# Exploring a minibinder's interface with YffB

The target is protein YffB from Gammaproteobacteria.

Target sequence: MTTTLYGIKNCDTVKKARKWLEENTIDYTFHDFRVDGINADMITGWLQQQPVEKLVNKRSTTWKQLSDDDKNNLSDTSAISLCVAHETLVKRPVLDHNGDIHLGFKAADYTAIFGK

Starting binder sequence: GPYSEEEEKLFEKAQDILLEVLKKRGKHNKKLIYNTEMVIDFFYDTLEDKGMEEAERRFMEKVKEVFQ

In silico complex, binder last:
């Protein structure tokens, strides 16, 4: 059984998810995009389970600054390139729980996922 | 989507504030980019947890705290 939480350490949503996992005595590894990296294999793998529309955070200021071509032509292939170039585009946190990929954090969702 | 038309307008206002910060202080400044993303994420979470009025108030406080 493996649980990995991906994100950016000082993101409030990521902090909330980490606090929930720790309070519920869940063993997990934290992967910080700024320290541990982000690569095409990660994004490609997540896209196997999650649609590009959920994985790419269109509410980010990074998204708003992208060219019209990038915004209008978003695909699995371009999402990989964009997220590797701009890690702030990735919806945070990403939870990998025994190979199942979940995006974002809500306490009720985590309660269901971990059976608490 | 998951947000009302009023909530979407509030997100747009918050985004415009943060984009002005980036425009004035250097939009390729990586530390500044991360700080704006952390502030917009904070705003999103606060809106879901506490509603629009509280989110707007706390957003302005967070902007001052982070960007001083």

Every structure here, and every gain, loss or lack of change in binding, is computed rather than measured.

## The central helix and its surroundings

What does leucine do in place of Ile40, a residue on the binder's second helix that just grazes the target's Arg59?

Result: The variant is predicted to bind more tightly and becomes the best design so far. Leu40 rests against target Ser60, while target Thr61 gains a contact with binder Leu19 and loses a hydrogen bond to binder Thr36. Leucine branches farther from the backbone, which may fit this surface better.

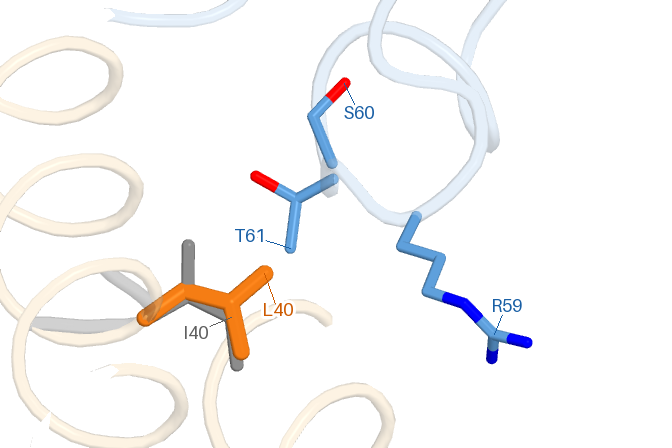
Leucine (orange) in place of Ile40 (gray), with target Arg59, Ser60 and Thr61 in blue. The close-ups each come from a single predicted structure, whose polar contacts are dashed; the text goes by what most predictions agree on, which may be fewer bonds.

What about serine in place of Lys27, a binder loop residue that brushes the target's Gln65?

Result: Predicted binding is about the same, so lysine stays. Serine also only brushes Gln65, suggesting that the long, charged side chain adds little.

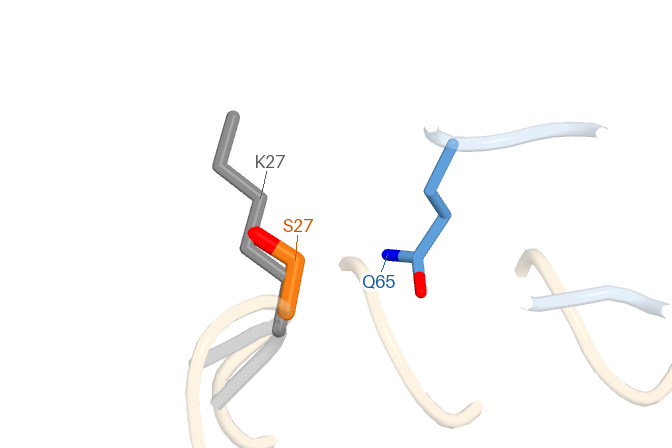
Serine in place of Lys27, near target Gln65.

Asp49, on the binder's second helix, forms a salt bridge with target Lys16. Does glutamate in its place matter?

Result: The mutation is predicted to be harmless but is not kept. The bridge survives, apparently tolerating either length of acid, although binder Met38 loses contact with target Ile8.

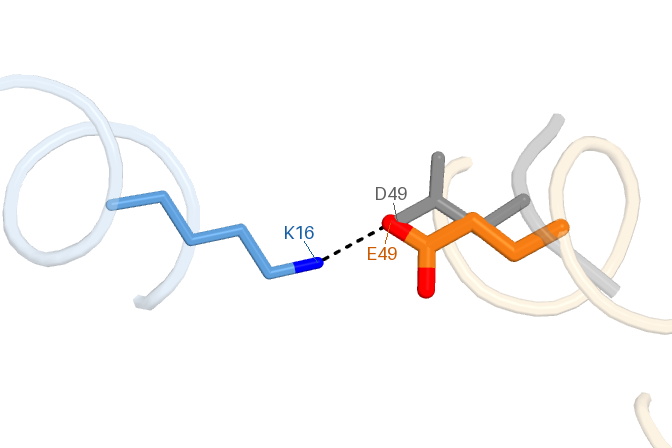
Glutamate in place of Asp49, beside target Lys16.

## The binder's first helix

Binder Gln15 hydrogen-bonds to the target's Arg59 backbone and to Lys64, which it also lies against. How does leucine fare in its place?

Result: It ranks far worse, and glutamine stays. The binder can no longer be placed reliably on the target. Leucine's side chain cannot form hydrogen bonds, a likely cause of the loss.

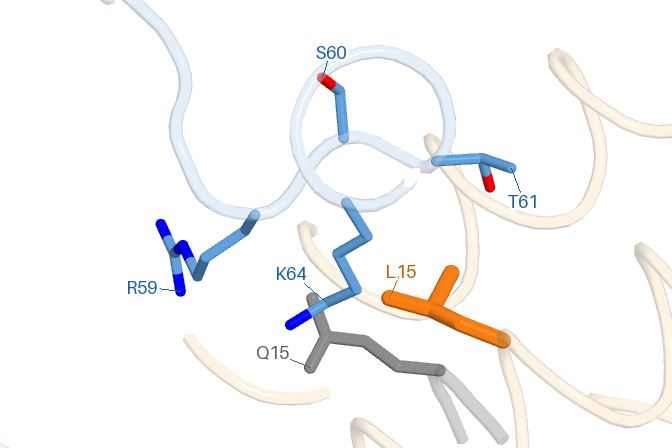
Leucine in place of Gln15, with target Arg59, Ser60, Thr61 and Lys64.

One turn along, what happens with asparagine in place of Leu19, which nestles against the target's Thr61, Lys64 and Gln65?

Result: This is a poorer predicted binder and is set aside. Asn19 only skims Lys64, though binder Thr36 regains its hydrogen bond to target Thr61. The smaller, polar side chain probably cannot replace leucine's nonpolar packing.

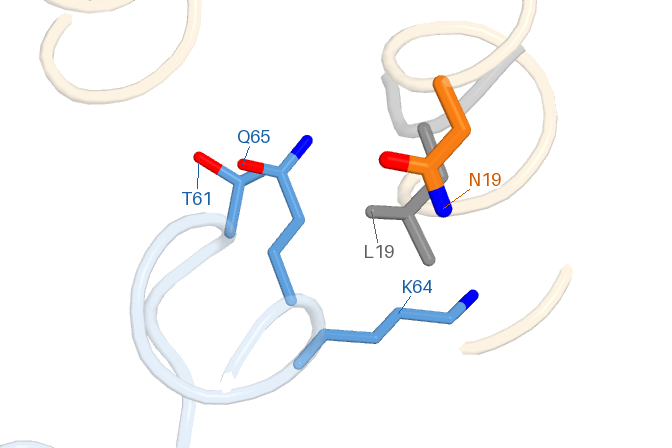
Asparagine in place of Leu19, with target Thr61, Lys64 and Gln65.

## Along the binder's second helix

Binder Ile33 lightly contacts target Thr62 and Thr88, while binder Leu40 meets target Ser60. What follows from threonine in place of Ile33 together with histidine in place of Leu40?

Result: The calculation strongly disfavors the pair, and neither is kept. No dependable binding arrangement emerges. Histidine's polar ring may fit poorly against Ser60, but the two effects cannot be separated.

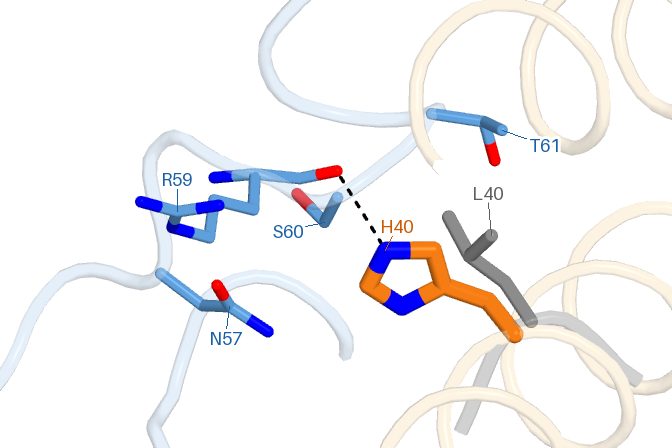
Histidine in place of Leu40, with target Asn57, Arg59, Ser60 and Thr61.

How does arginine do in place of the binder's Tyr34, which lies against the target's Ile8 and Arg34?

Result: The variant is predicted to bind far more weakly and is dropped. Its position on the target is uncertain, but bringing a positive charge near the target's own Arg34 plausibly causes repulsion.

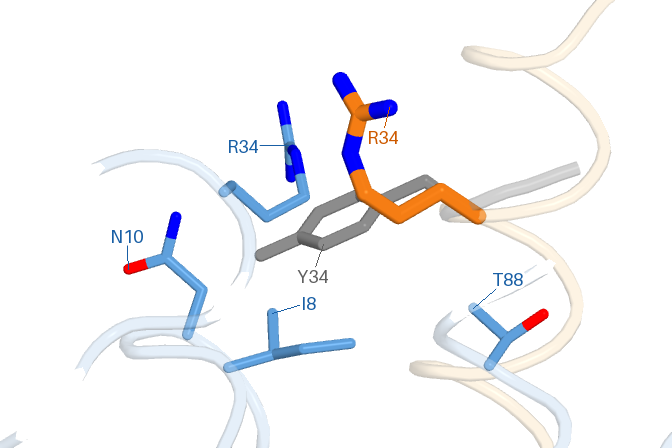
Arginine in place of binder Tyr34, with target Ile8, Asn10, Arg34 and Thr88.

What about glutamate in place of that same Tyr34, combined with glutamine in place of Phe11, a first-helix residue that leans on target Arg59?

Result: The pair ranks far worse and is discarded. The modelled complex is too uncertain to interpret. Both aromatic rings disappear together, so neither mutation can take the blame alone.

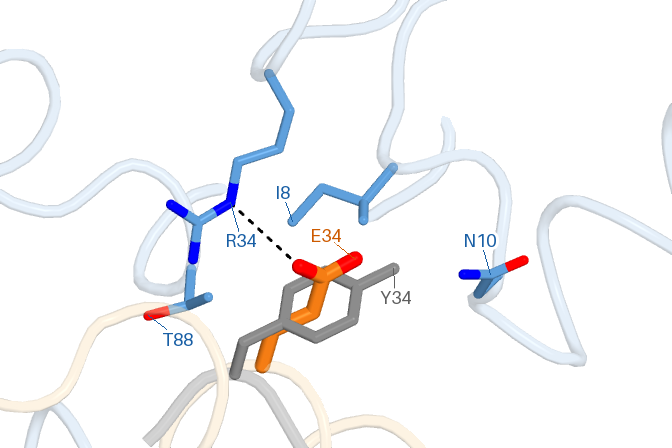
Glutamate in place of binder Tyr34, with target Ile8, Asn10, Arg34 and Thr88.

Glu8, on the binder's first helix, makes a salt bridge with target Arg59. What if valine in its place accompanies arginine in place of Tyr34, the neighbor of target Ile8 and Arg34?

Result: This is a much poorer predicted binder, with no trustworthy placement, and is not kept. Arginine alone has a similar effect, so the cost of valine is unknown.

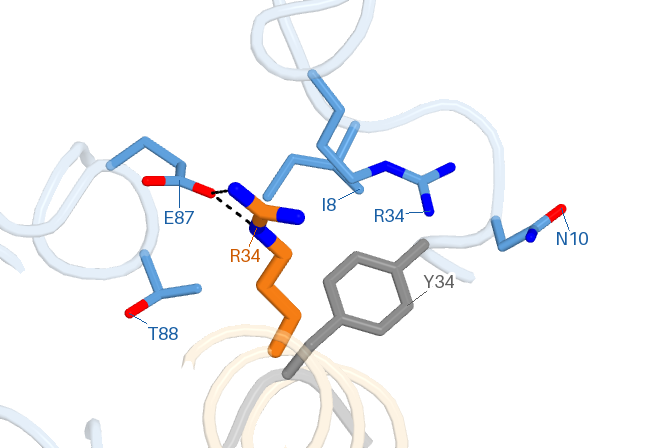
Arginine in place of binder Tyr34, with target Ile8, Asn10, Arg34, Glu87 and Thr88.

Binder Glu37 sits against target Ser60, Thr61 and Thr88, and hydrogen-bonds to the backbones and side chains of target Thr61 and Thr62. What does histidine do in its place?

Result: The mutation is predicted to be very harmful, and glutamate stays. No convincing complex emerges. A carboxylate can accept hydrogen bonds from several directions, which histidine probably cannot reproduce here.

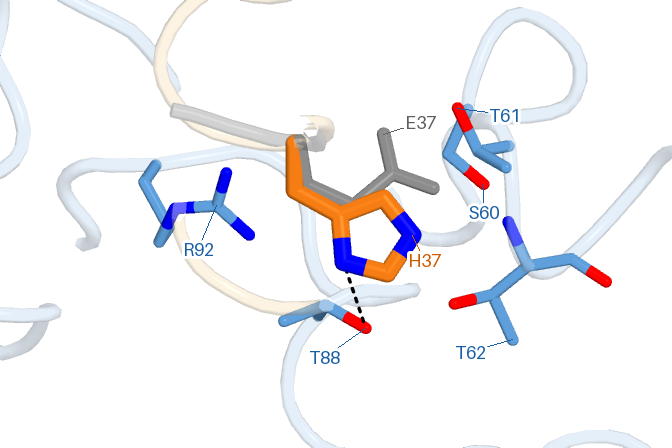
Histidine in place of Glu37, with target Ser60, Thr61, Thr62, Thr88 and Arg92.

What is the effect of tryptophan in place of binder Asp41, which contacts the target's Cys11 and forms a salt bridge with its Arg92?

Result: The variant ranks worse and is left behind. Its contacts cannot be read reliably, but a bulky ring may be hard to accommodate in this polar spot.

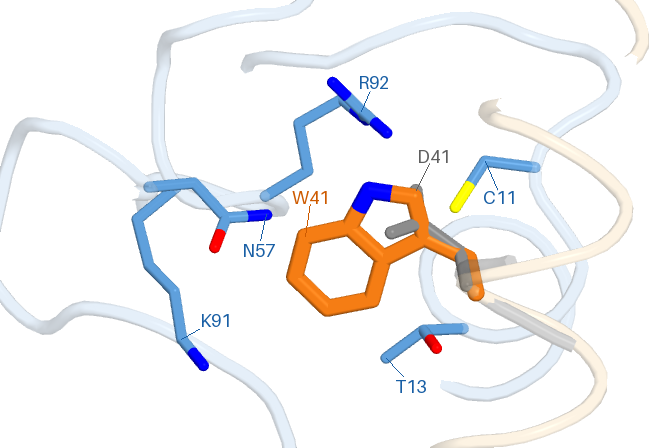
Tryptophan in place of Asp41, with target Cys11, Thr13, Asn57, Lys91 and Arg92.

Binder Tyr34 touches target Ile8 and Arg34, and binder Leu40 touches target Ser60. What comes of histidine in place of Tyr34 along with tyrosine in place of Leu40?

Result: The variant is predicted to bind far more weakly and is dropped. Its placement is unreliable. Histidine may cover less of Ile8, or tyrosine may crowd Ser60, but neither is tested alone.

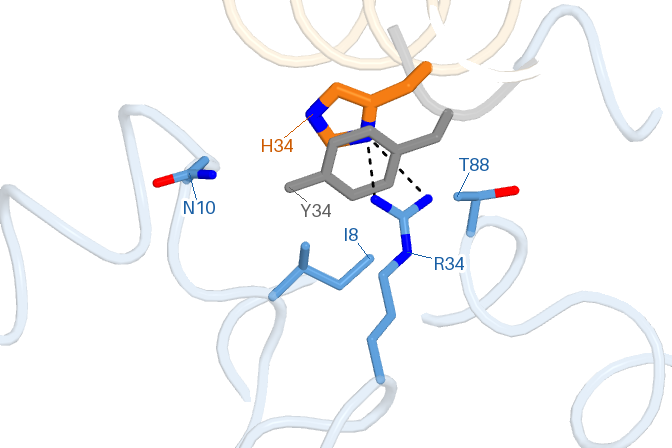
Histidine in place of binder Tyr34, with target Ile8, Asn10, Arg34 and Thr88.

How about serine in place of binder Ile33, which only just reaches the target's Thr62 and Thr88?

Result: It ranks about the same, so isoleucine remains. Serine makes no lasting contact with the target, suggesting that this position contributes little. That casts suspicion on His40 in its earlier pairing with Thr33, without proving its role.

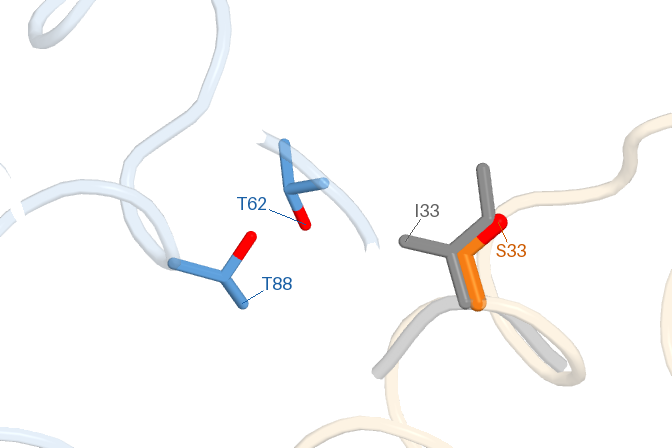
Serine in place of Ile33, with target Thr62 and Thr88.

In the best design so far, binder Asp45 forms a salt bridge with target Lys16. What happens with valine in its place?

Result: The variant is predicted to bind far more tightly and is carried forward. Val45 fits against target Asp12, Thr13 and Lys16. Even polar residues have nonpolar carbon surfaces, and covering these may be worth more than an exposed salt bridge.

Contacts shift elsewhere too. Target Gln65 gains packing from binder Leu22 and a hydrogen bond with the backbone of binder Lys27, while binder Tyr34 hydrogen-bonds to target Asn10. The binder's Gln15 and Leu19 lose their packing against target Lys64 and Gln65, respectively, and its Asp41 loses the bridge to target Arg92.

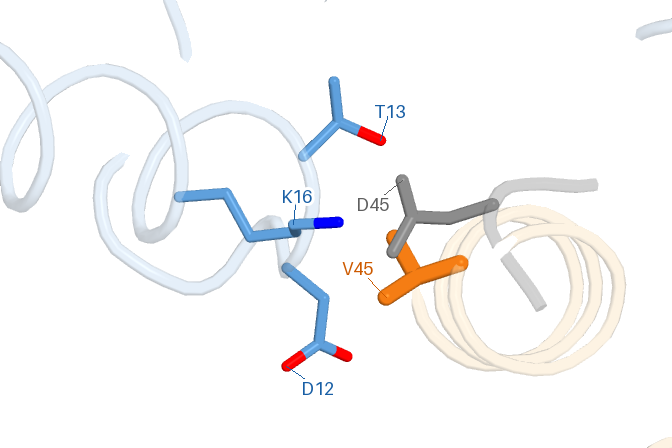
Valine in place of Asp45, with target Asp12, Thr13 and Lys16.

## The binder's loop and flanking helices

With the backbone of binder Lys27 now hydrogen-bonded to target Gln65, what does glutamine do in its place?

Result: Predicted binding is essentially unchanged, and lysine stays. The hydrogen bond persists, presumably because it does not involve the binder's side chain.

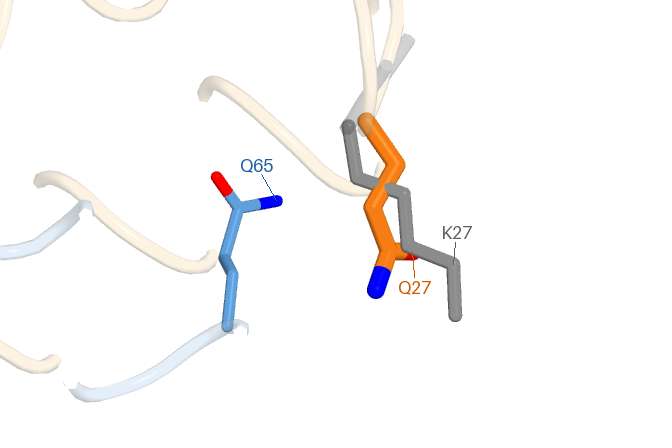
Glutamine in place of Lys27, with target Gln65.

What about proline in place of that same Lys27, together with isoleucine in place of binder Phe11, which rests on target Arg59?

Result: The pair is favored by the calculation and becomes the best design so far. Pro27 keeps the backbone hydrogen bond to Gln65, while Ile11 only grazes Arg59. These contacts do not explain the gain. Proline might stiffen the loop, but neither mutation can be credited alone.

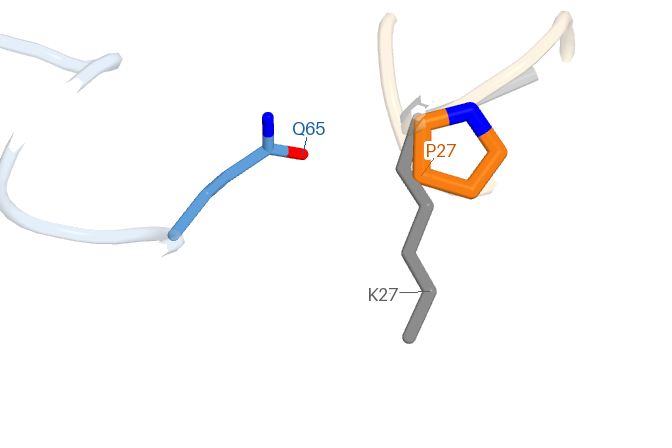
Proline in place of Lys27, with target Gln65.

Binder Pro27 holds that backbone bond, and binder Thr36 both touches and hydrogen-bonds to target Thr61. How does serine in place of Pro27 fare alongside valine in place of Thr36?

Result: The variant ranks about the same and is not adopted. Ser27 merely brushes Gln65, and Val36 meets Thr61 without a hydrogen bond. Binder Gln15 regains packing against target Lys64, while binder Leu18 loses contact with target Thr61. The lost hydrogen bonds may matter little, or the changes may offset each other.

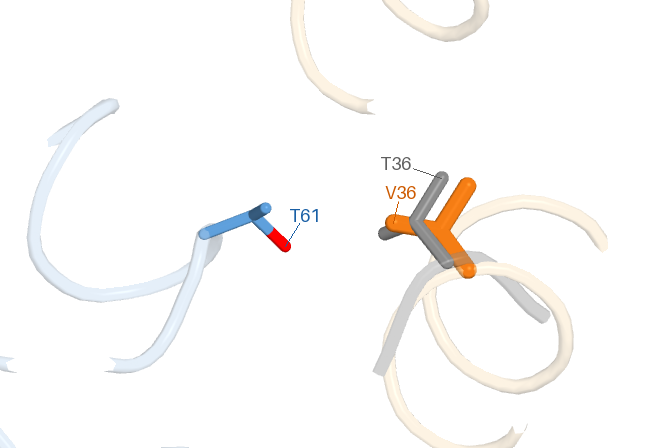
Valine in place of Thr36, with target Thr61.

Binder Tyr34 now lies against target Ile8 and Arg34 and hydrogen-bonds to target Asn10. What does glutamate alone do in its place?

Result: The mutation is predicted to be harmless, and tyrosine stays. Glu34 touches target Arg34 and forms a salt bridge with it, which may compensate for the lost contacts and the like charge of nearby target Glu87. This hints that Gln11 contributes to the earlier pair's poor ranking, though the rest of the binder now differs.

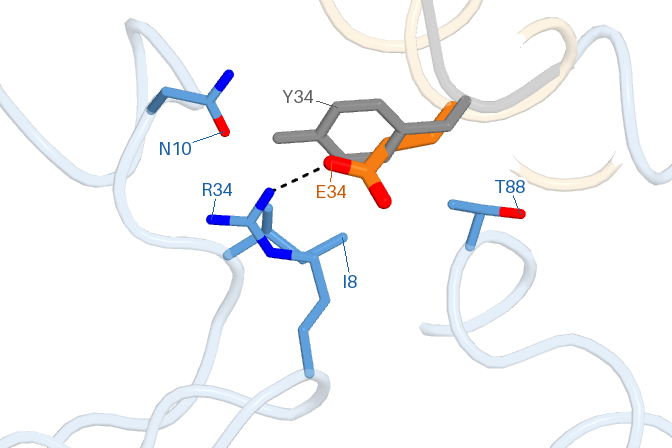
Glutamate in place of binder Tyr34, with target Ile8, Asn10, Arg34 and Thr88.

## The whole interface

The best design overall carries isoleucine in place of Phe11, proline in place of Lys27, leucine in place of Ile40 and valine in place of Asp45. It is predicted to bind far more tightly than the start, and its interface is modelled with confidence.

Final binder sequence: GPYSEEEEKLIEKAQDILLEVLKKRGPHNKKLIYNTEMVLDFFYVTLEDKGMEEAERRFMEKVKEVFQ

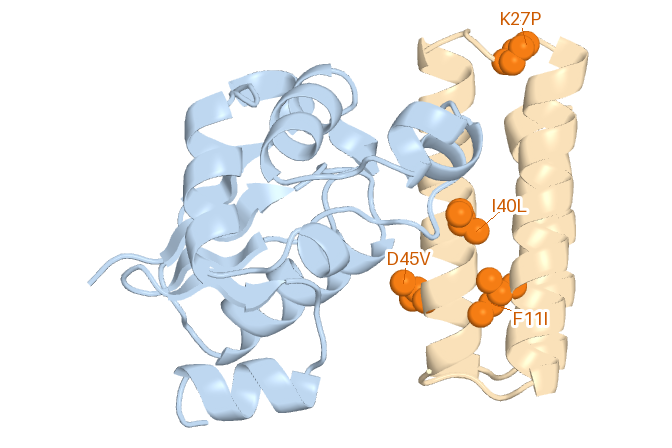
The final complex, with the target in pale blue, the binder in pale orange and the side chains that differ from the start as orange spheres.

The predictions favor a binder that meets the target's stretch from Arg59 to Thr62 with hydrogen bonds, through glutamine at binder position 15 and glutamate at 37. Around these they favor nonpolar packing: leucine at 19 against target Thr61 and Lys64, leucine at 40 against target Ser60, and especially valine at 45 against target Asp12, Thr13 and Lys16. Binder position 41 prefers aspartate to tryptophan, position 34 accepts tyrosine or, in the final design, glutamate, and either acid serves at 49. Positions 27 and 33 appear more forgiving.

The calculations argue against a positive charge at binder position 34, a bulky ring at 41, a small polar residue at 19, and giving up the hydrogen bonds at 15 or 37. Rings at 40 and glutamine at 11 are also suspect, though they appear only alongside other mutations.